Designing a nanobody against a bacterial TfoX/Sxy family protein

A binder for this site has to satisfy two kinds of chemistry at once. The target, a bacterial TfoX/Sxy family protein, presents a largely helical surface on which leucine, valine and tryptophan lie among glutamates, an aspartate and lysines. Covering the nonpolar groups can favor binding, but charged neighbors buried along with them need partners to replace the water they lose.

The target sequence, which may be one domain of the full protein, is: MNDLLAGLPALTHRRMFGAYGLYSAGRFFAIIDDGTLYLKADEALKEEFKEAGSIVFSYPMKDGEVATLNYWSLPEEALEDHELAKVWALKSIAIANPPKKR

The starting binder, a nanobody of 123 residues, is: QVQLQESGGGLVQAGSSLRLACAATGSTFGIVAMGWYRQAPGKQRGMVAIITSSGRANYADSVKGRFTISRDNAKNTVYLQMNSLKPEDTATYYCHALVDLSVYGRGGAVSYWGQGTQVTVSS

In silico complex, binder last:
Amino acid sequence: MNDLLAGLPALTHRRMFGAYGLYSAGRFFAIIDDGTLYLKADEALKEEFKEAGSIVFSYPMKDGEVATLNYWSLPEEALEDHELAKVWALKSIAIANPPKKR
Amino acid sequence: QVQLQESGGGLVQAGSSLRLACAATGSTFGIVAMGWYRQAPGKQRGMVAIITSSGRANYADSVKGRFTISRDNAKNTVYLQMNSLKPEDTATYYCHALVDLSVYGRGGAVSYWGQGTQVTVSS
Repeated sequence: MNDLLAGLPALTHRRMFGAYGLYSAGRFFAIIDDGTLYLKADEALKEEFKEAGSIVFSYPMKDGEVATLNYWSLPEEALEDHELAKVWALKSIAIANPPKKR
Repeated sequence: QVQLQESGGGLVQAGSSLRLACAATGSTFGIVAMGWYRQAPGKQRGMVAIITSSGRANYADSVKGRFTISRDNAKNTVYLQMNSLKPEDTATYYCHALVDLSVYGRGGAVSYWGQGTQVTVSS
């Protein structure tokens, strides 16, 4: 996973409940959950992920409910291609919130 | 600043082929990918194909096997070969370029879009 994204600038991570959050230059753009990379999307970018065959991140809540976040699995073709993976990651970074100014 | 100019659109009958071209000019150094998107009236703009600077491509499922994206790095130009066109391929086709801002010492990325070229496929 980390090797696939090695070309991103200032890549860092933080531990979350059962998962990791990924940042590039202070922009939170992805989660890794159970070995799967999910990239942040907005309403437009989620349609690109859907067209490429990606799956939305979901998790169980209270009994009988499943919640989702607008984070989408890396397209299958990009799992074997670091250049494609970087392109998808940069798309997510582009729509991620910028770091707060001080 | 990147400027994108599309060409090659037109009106064709179903089953025909078209080839779109998009030339990138200006500050093209940071382009990491280019691609084609399309928008039909009343629909959201959707991804058709993307290609990296080294030629790796991703396609929308709806066009796999019919469309091929290619790139001429010397001309900073990408092409979309569209075969076996269907009426549902009717849309305005937009060229897109993704720039990695790290080449300018910044975080993030920025998108540039062309003005669009119309493709109309009649039955």

Every structure and every change in binding described here is computed, and none is measured. Residues are numbered sequentially along each chain, without an antibody numbering scheme.

In the starting model, the binder uses all three of its variable loops, CDR1 to CDR3, and part of its framework. CDR1 touches the target's Val87, CDR2 runs along Asp81, Glu83, Leu84 and Trp88, and CDR3 reaches Pro9, Lys86, Val87 and Leu90. The framework meets the target around Glu48 and Glu51. Each design makes one swap in the running best, initially the starting binder, and is compared with it.

Design 1. With Asp100Thr, the predicted grip on the target is far looser than before. The binder's Asp100, in CDR3, forms a salt bridge with the target's Lys86 and rests against Leu90. Threonine has no charge to offer the lysine, which may explain why the model no longer finds a reliable binding position. The swap is dropped.

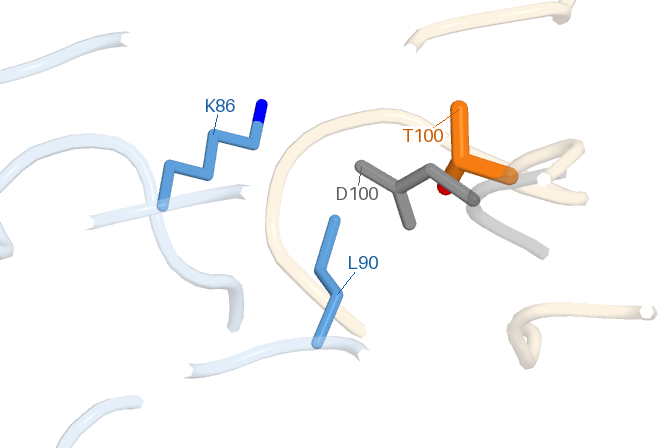
Asp100Thr, laid onto the earlier pose near the target's Lys86 and Leu90, with the old side chain gray, the new one orange and target residues blue. Dashes in these pictures mark polar contacts in a single prediction; some don't hold up in repeat predictions, and the text doesn't count them.

Design 2. The Asp100Trp variant is predicted to bind the target far worse. Tryptophan offers ample nonpolar surface for the target's Leu90, yet the placement of the binder is again uncertain. Since a small and a large neutral residue fare alike, the likely common cause is the lost charge pairing with the target's Lys86. Asp100 stays.

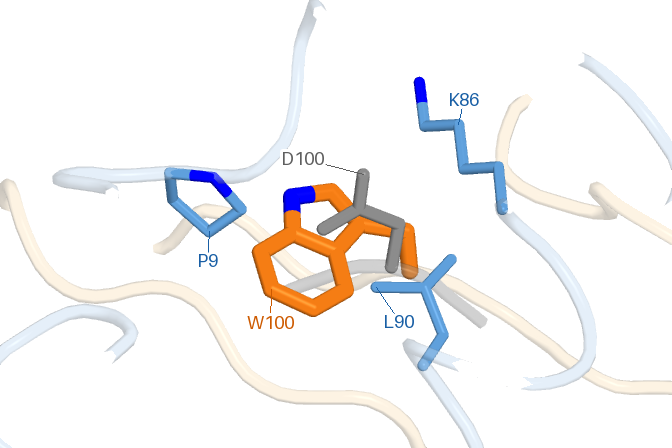
Asp100Trp beside the target's Pro9, Lys86 and Leu90.

Design 3. The Tyr59Trp variant keeps about the same predicted affinity. The binder's Tyr59, in CDR2, only grazes the target's Glu51, and tryptophan just brushes Glu51 and Ala52. A larger ring probably gains little when it has so little to lie against. The running best is unchanged.

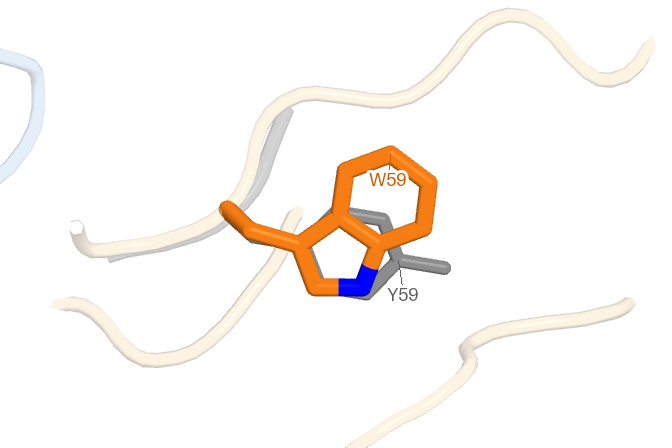
Tyr59Trp, with no target residue near enough to be drawn.

Design 4. Ser102Asp leaves the modelled grip much looser. The binder's Ser102, in CDR3, sits against the target's Pro9, and with aspartate there no dependable complex emerges. A proline ring cannot compensate a carboxylate for lost water, so the new charge may be costly, though a change in loop shape is also possible. Serine is retained.

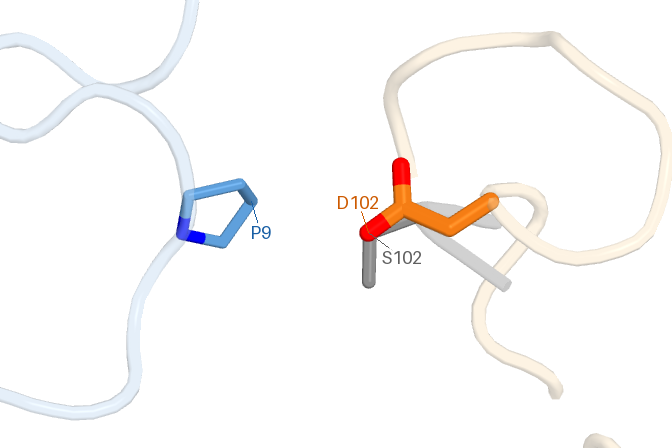
Ser102Asp, laid onto the earlier pose next to the target's Pro9.

Design 5. The Ala33Leu variant is expected to bind far worse. The binder's Ala33, in CDR1, sets its methyl group against the target's Val87. Leucine is also nonpolar, but the model cannot place this variant with confidence. The likely difficulty is size, since a longer side chain at a close contact can hold the surfaces apart. The swap is discarded.

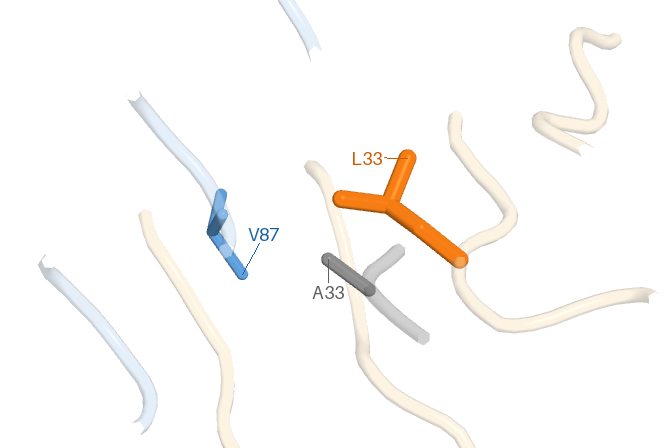
Ala33Leu beside the target's Val87.

Design 6. The Ile50Val variant loses a great deal of predicted affinity. The binder's Ile50, in CDR2, lies against the target's Trp88, whereas the valine variant has no well-defined bound position. Valine is only one carbon smaller, which suggests that this position needs enough reach to meet the target's nonpolar surface. Ile50 remains in the running best.

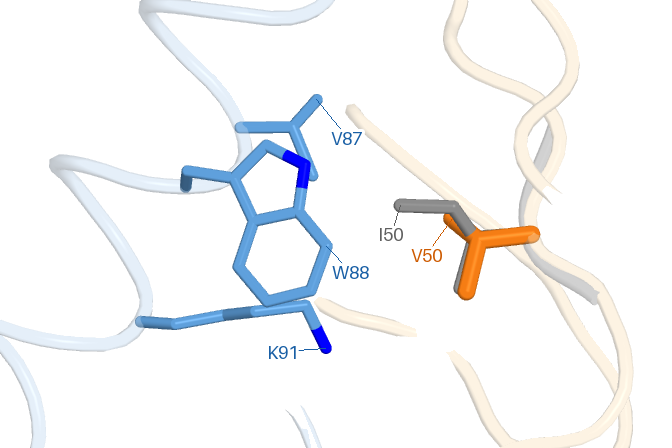
Ile50Val, laid onto the earlier pose near the target's Val87, Trp88 and Lys91.

Design 7. With Arg56Lys, the predicted grip is tighter than before. The binder's Arg56, in CDR2, lies along the target's Asp81 and Leu84 and makes a salt bridge with Asp81. Lysine still touches both residues but lacks the salt bridge in this model, so the contacts do not explain the gain. Its slimmer chain may simply fit more easily while keeping a positive charge near an acidic patch. This design becomes the running best, and Lys56 is carried forward.

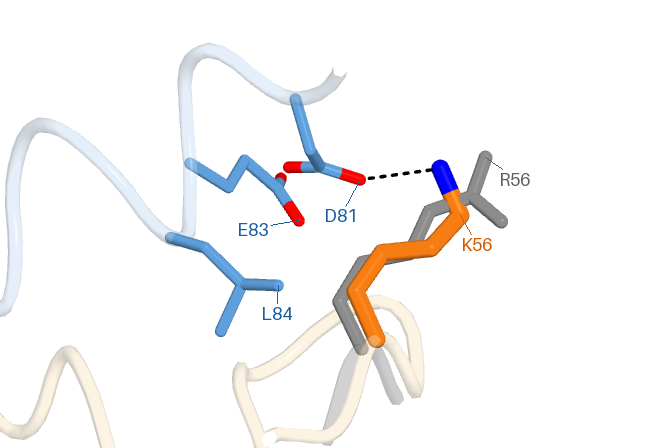
Arg56Lys among the target's Asp81, Glu83 and Leu84.

Design 8. The Leu98Ile variant is predicted to bind the target worse. The binder's Leu98, in CDR3, presses on the target's Val87, while isoleucine meets Leu90 and Lys91 instead. Elsewhere, the binder's Gln44 comes to touch the target's Glu47. The two isomers differ in where they branch, and the result suggests that leucine's shape suits Val87 in a way the new contacts cannot replace. Leu98 stays.

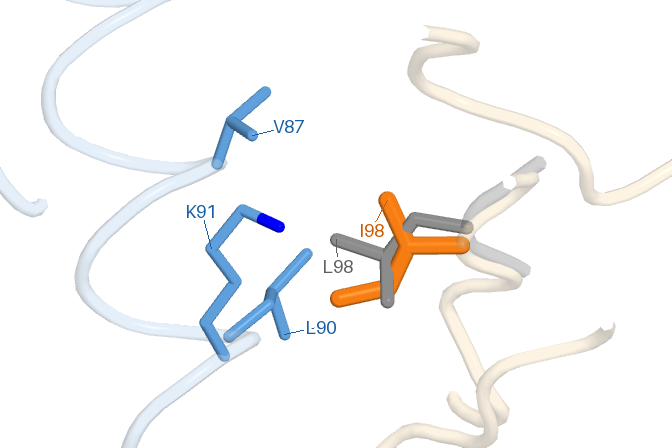
Leu98Ile near the target's Val87, Leu90 and Lys91.

Design 9. The Ala33Trp variant suffers a large loss of computed affinity. A bulky indole replaces the methyl group that touches the target's Val87, and no trustworthy binding position remains. Together with the leucine result, this points to a shortage of room at the binder's position 33. Alanine is kept.

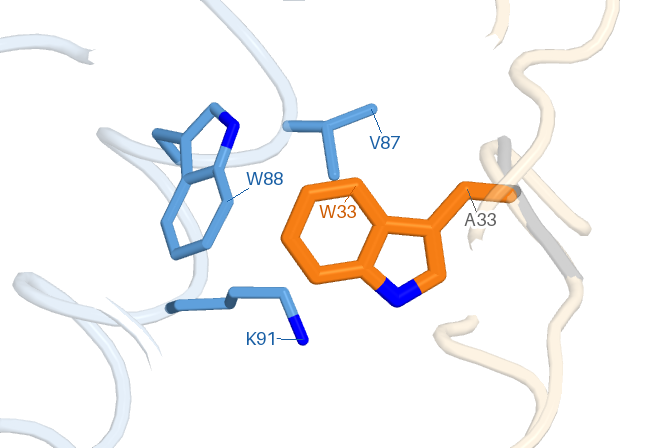
Ala33Trp, laid onto the earlier pose near the target's Val87, Trp88 and Lys91.

Design 10. His96Phe makes the predicted grip far looser. The binder's His96, at the base of CDR3, has only a glancing contact with the target's Lys91, as does phenylalanine. The binder's Met47 also loses touch with the target's Ala52, but these small differences do not account for so large a drop. Histidine's polar ring may help to organize the binder itself. The swap is not adopted.

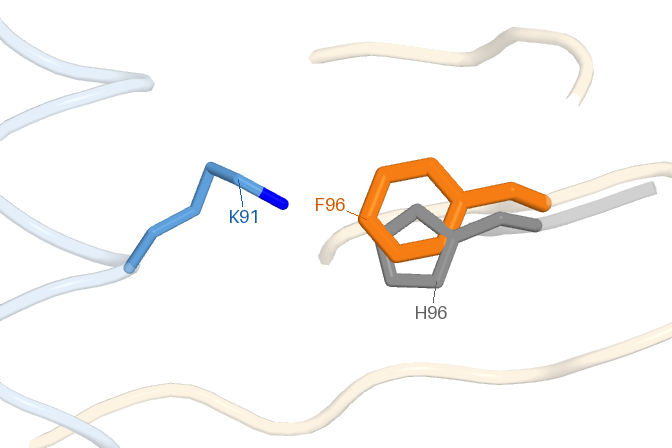
His96Phe beside the target's Lys91.

Design 11. Ala33Leu, now in the binder carrying Lys56, is again predicted to bind far worse. Where alanine rests on the target's Val87, leucine once more leaves the complex ill-defined. The apparent crowding thus persists after the change in CDR2, and the running best keeps Ala33.

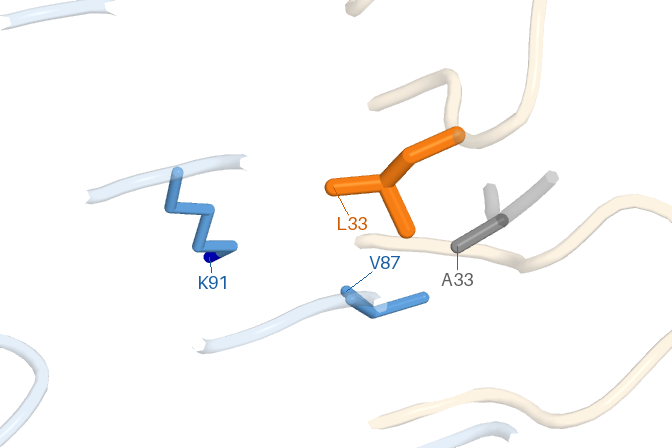
Ala33Leu near the target's Val87 and Lys91.

Design 12. The Gly108Ala variant holds its predicted affinity roughly level. The binder's Gly108, in CDR3, skims the target's Arg27, Leu90 and Ile93. Alanine makes no lasting contact, and the binder's neighboring Ala109 comes away from the target's Leu90. These contacts at the edge of the site appear to contribute little in this design. With nothing gained, glycine stays.

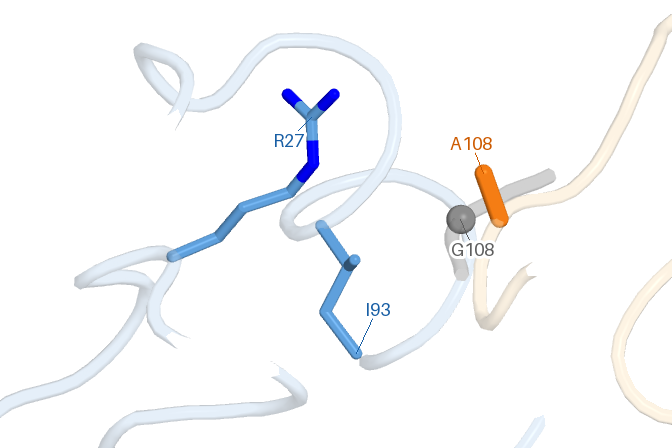
Gly108Ala near the target's Arg27 and Ile93.

Design 13. With Ser102Pro, the expected grip is much looser than before. Serine's contact with the target's Pro9 gives way to an uncertain placement of the whole binder. Proline restricts the backbone and removes an amide hydrogen, so it could distort CDR3. Since aspartate also fares badly, this spot may need a small, neutral residue that leaves the loop's shape alone. Ser102 is retained.

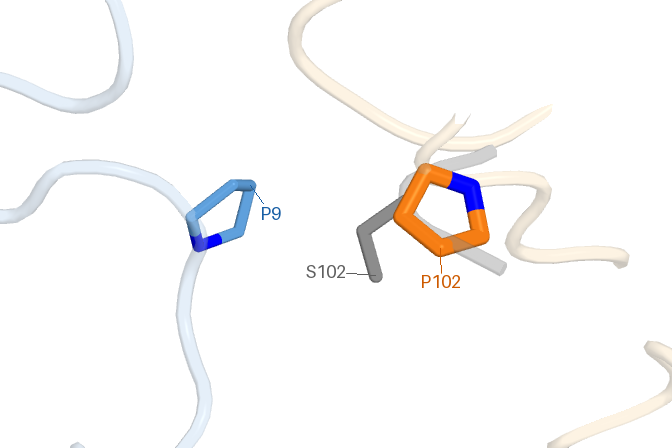
Ser102Pro beside the target's Pro9.

Design 14. The Thr52Asn variant binds far worse in the prediction. The binder's Thr52, in CDR2, hydrogen-bonds to the target's Glu83 and fits against both Glu83 and Leu84. The asparagine variant yields no convincing complex. Asparagine can donate hydrogen bonds too, but it holds its polar group farther out and lacks threonine's methyl, so it probably cannot fill both roles. The swap is set aside.

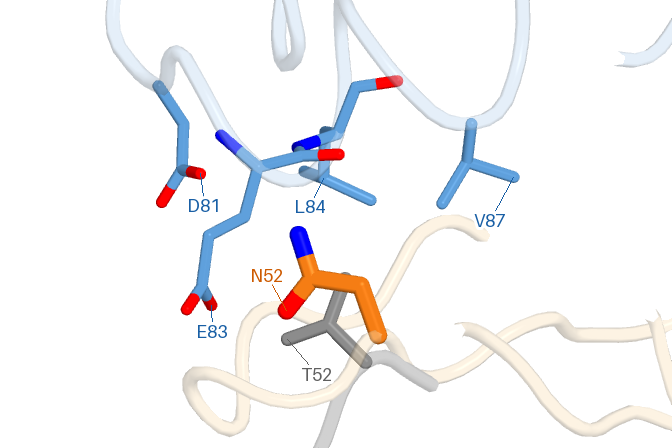
Thr52Asn, laid onto the earlier pose near the target's Asp81, Glu83, Leu84 and Val87.

Design 15. The Asn58Arg variant gains predicted affinity. The binder's Asn58, in CDR2, hydrogen-bonds to the target's Glu77 and Trp88 and touches Glu77 and Leu84. Arginine forms salt bridges with the target's Glu48 and Glu77 and lies against Trp88, although it also nears the like charge of Lys91. The wider interface shifts as well. The binder's Val32 meets the target's Leu90, Lys56 pairs with the target's Glu83, and Asp61 gains a backbone hydrogen bond to the target's Glu51. Meanwhile, the binder's Tyr37 loses its hydrogen bond to the target's Lys91, and Met47 leaves the target's Ala52 and Trp88. A long, positive side chain plausibly suits these acidic surroundings, but the rearrangement may share in the gain. Arg58 joins Lys56 in the new running best.

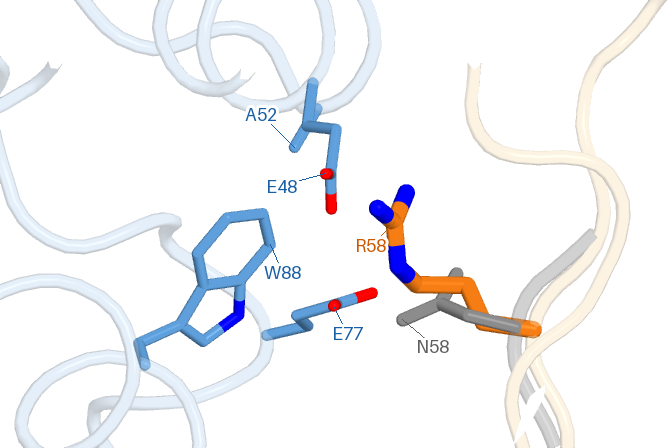
Asn58Arg, with the old binder laid onto the new pose, near the target's Glu48, Ala52, Glu77 and Trp88.

Design 16. With Ile50Tyr, the modelled grip is tighter than before. In the running best, the binder's Ile50 makes only light contact with the target's Val87 and Lys91, whereas tyrosine packs against both. The binder's Arg58 also moves, settling against the target's Glu77 and Leu84. It gives up Glu48 and Trp88 but escapes the nearby positive charge of Lys91. The ring probably fills space that isoleucine leaves open, and reduced repulsion may help. This agrees with the valine result, in an earlier background, that reach matters here. Tyr50 is carried forward into the new running best.

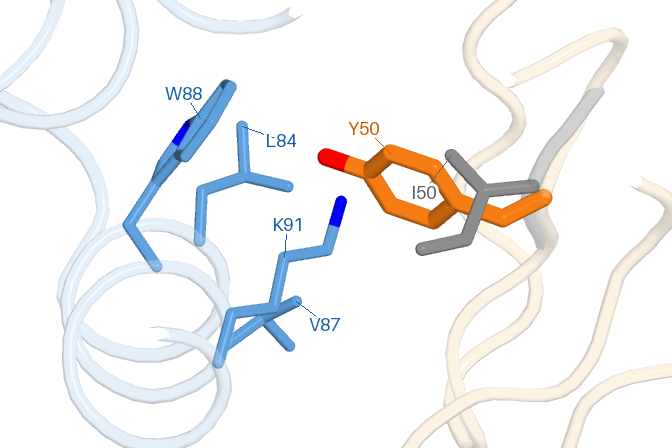
Ile50Tyr among the target's Leu84, Val87, Trp88 and Lys91.

Design 17. The Tyr59Phe variant is predicted to bind the target about as well. Neither ring has a persistent contact with the target, so removing the hydroxyl breaks no interaction across the interface. As with tryptophan, the choice of aromatic residue here seems to matter little. Tyr59 stays.

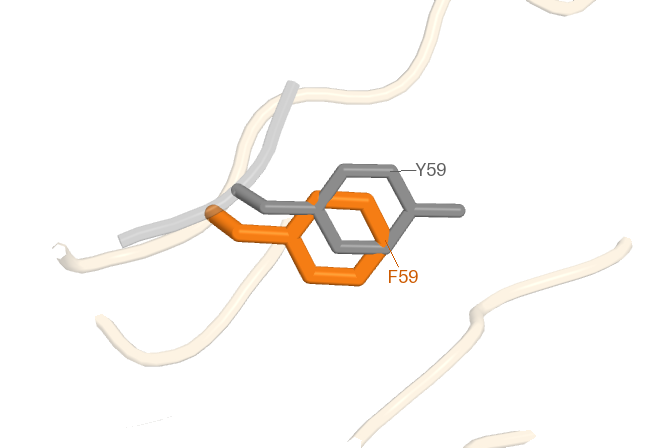
Tyr59Phe, with no target residue close enough to be drawn.

Design 18. The Ser53Lys variant keeps essentially the same predicted affinity. The binder's Ser53, in CDR2, lightly brushes the target's Glu83. Lysine makes a backbone hydrogen bond to that glutamate but no salt bridge. The added charge probably brings little because it finds no direct partner. The running best is unchanged.

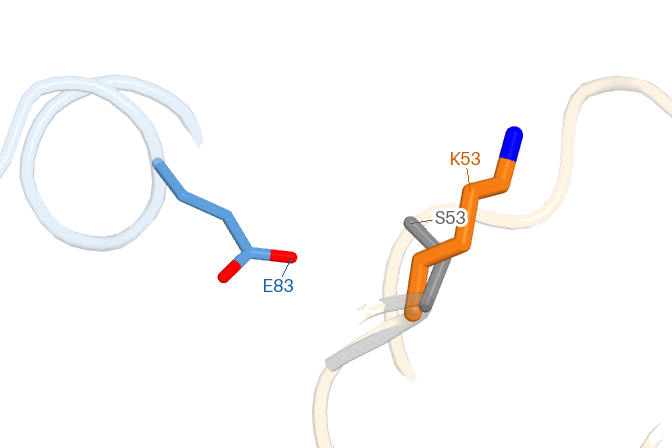
Ser53Lys beside the target's Glu83.

The best binder overall is design 16, which carries Arg56Lys, Asn58Arg and Ile50Tyr, all in CDR2. It is predicted to bind far better than the starting nanobody, and its interface is modelled with confidence.

Its sequence is: QVQLQESGGGLVQAGSSLRLACAATGSTFGIVAMGWYRQAPGKQRGMVAYITSSGKARYADSVKGRFTISRDNAKNTVYLQMNSLKPEDTATYYCHALVDLSVYGRGGAVSYWGQGTQVTVSS

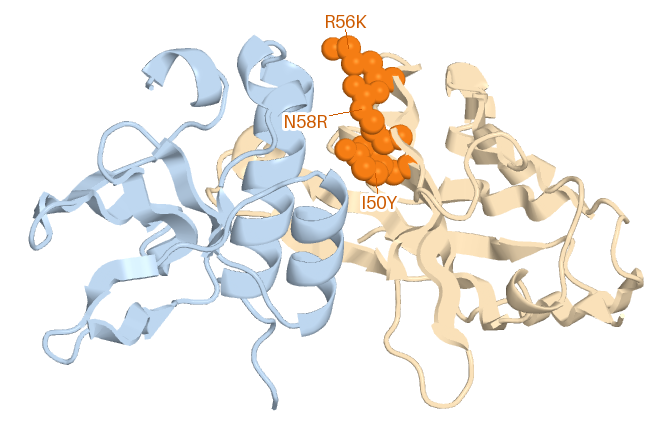
The final complex, with the target pale blue, the binder pale orange and the side chains that differ from the start shown as orange spheres.

The predictions favor a binder that covers the target's Val87 and Leu90 with carefully sized side chains. Against Val87, that means a small alanine at binder position 33, a leucine at 98 and a tyrosine at 50, whose ring also reaches the target's Lys91. The binder's Val32, Leu98 and Ala109 cover Leu90.

Around this center, the predictions favor charges and hydrogen-bonding groups with direct partners. In the final model, the binder's Lys56 pairs with the target's Asp81 and Glu83, Arg58 with the target's Glu77, and Asp100 with the target's Lys86. The binder's Thr52 and Ser54 hydrogen-bond to the target's Glu83, and its framework Tyr37 to Glu48, though positions 54 and 37 are untested by swaps.

Binder positions 53, 59 and 108 tolerate the swaps tried but offer no clear predicted gain. The predictions argue against extra bulk at 33, a shorter side chain at 50, asparagine at 52, phenylalanine at 96, isoleucine at 98, loss of the negative charge at 100, and aspartate or proline in place of the serine at 102.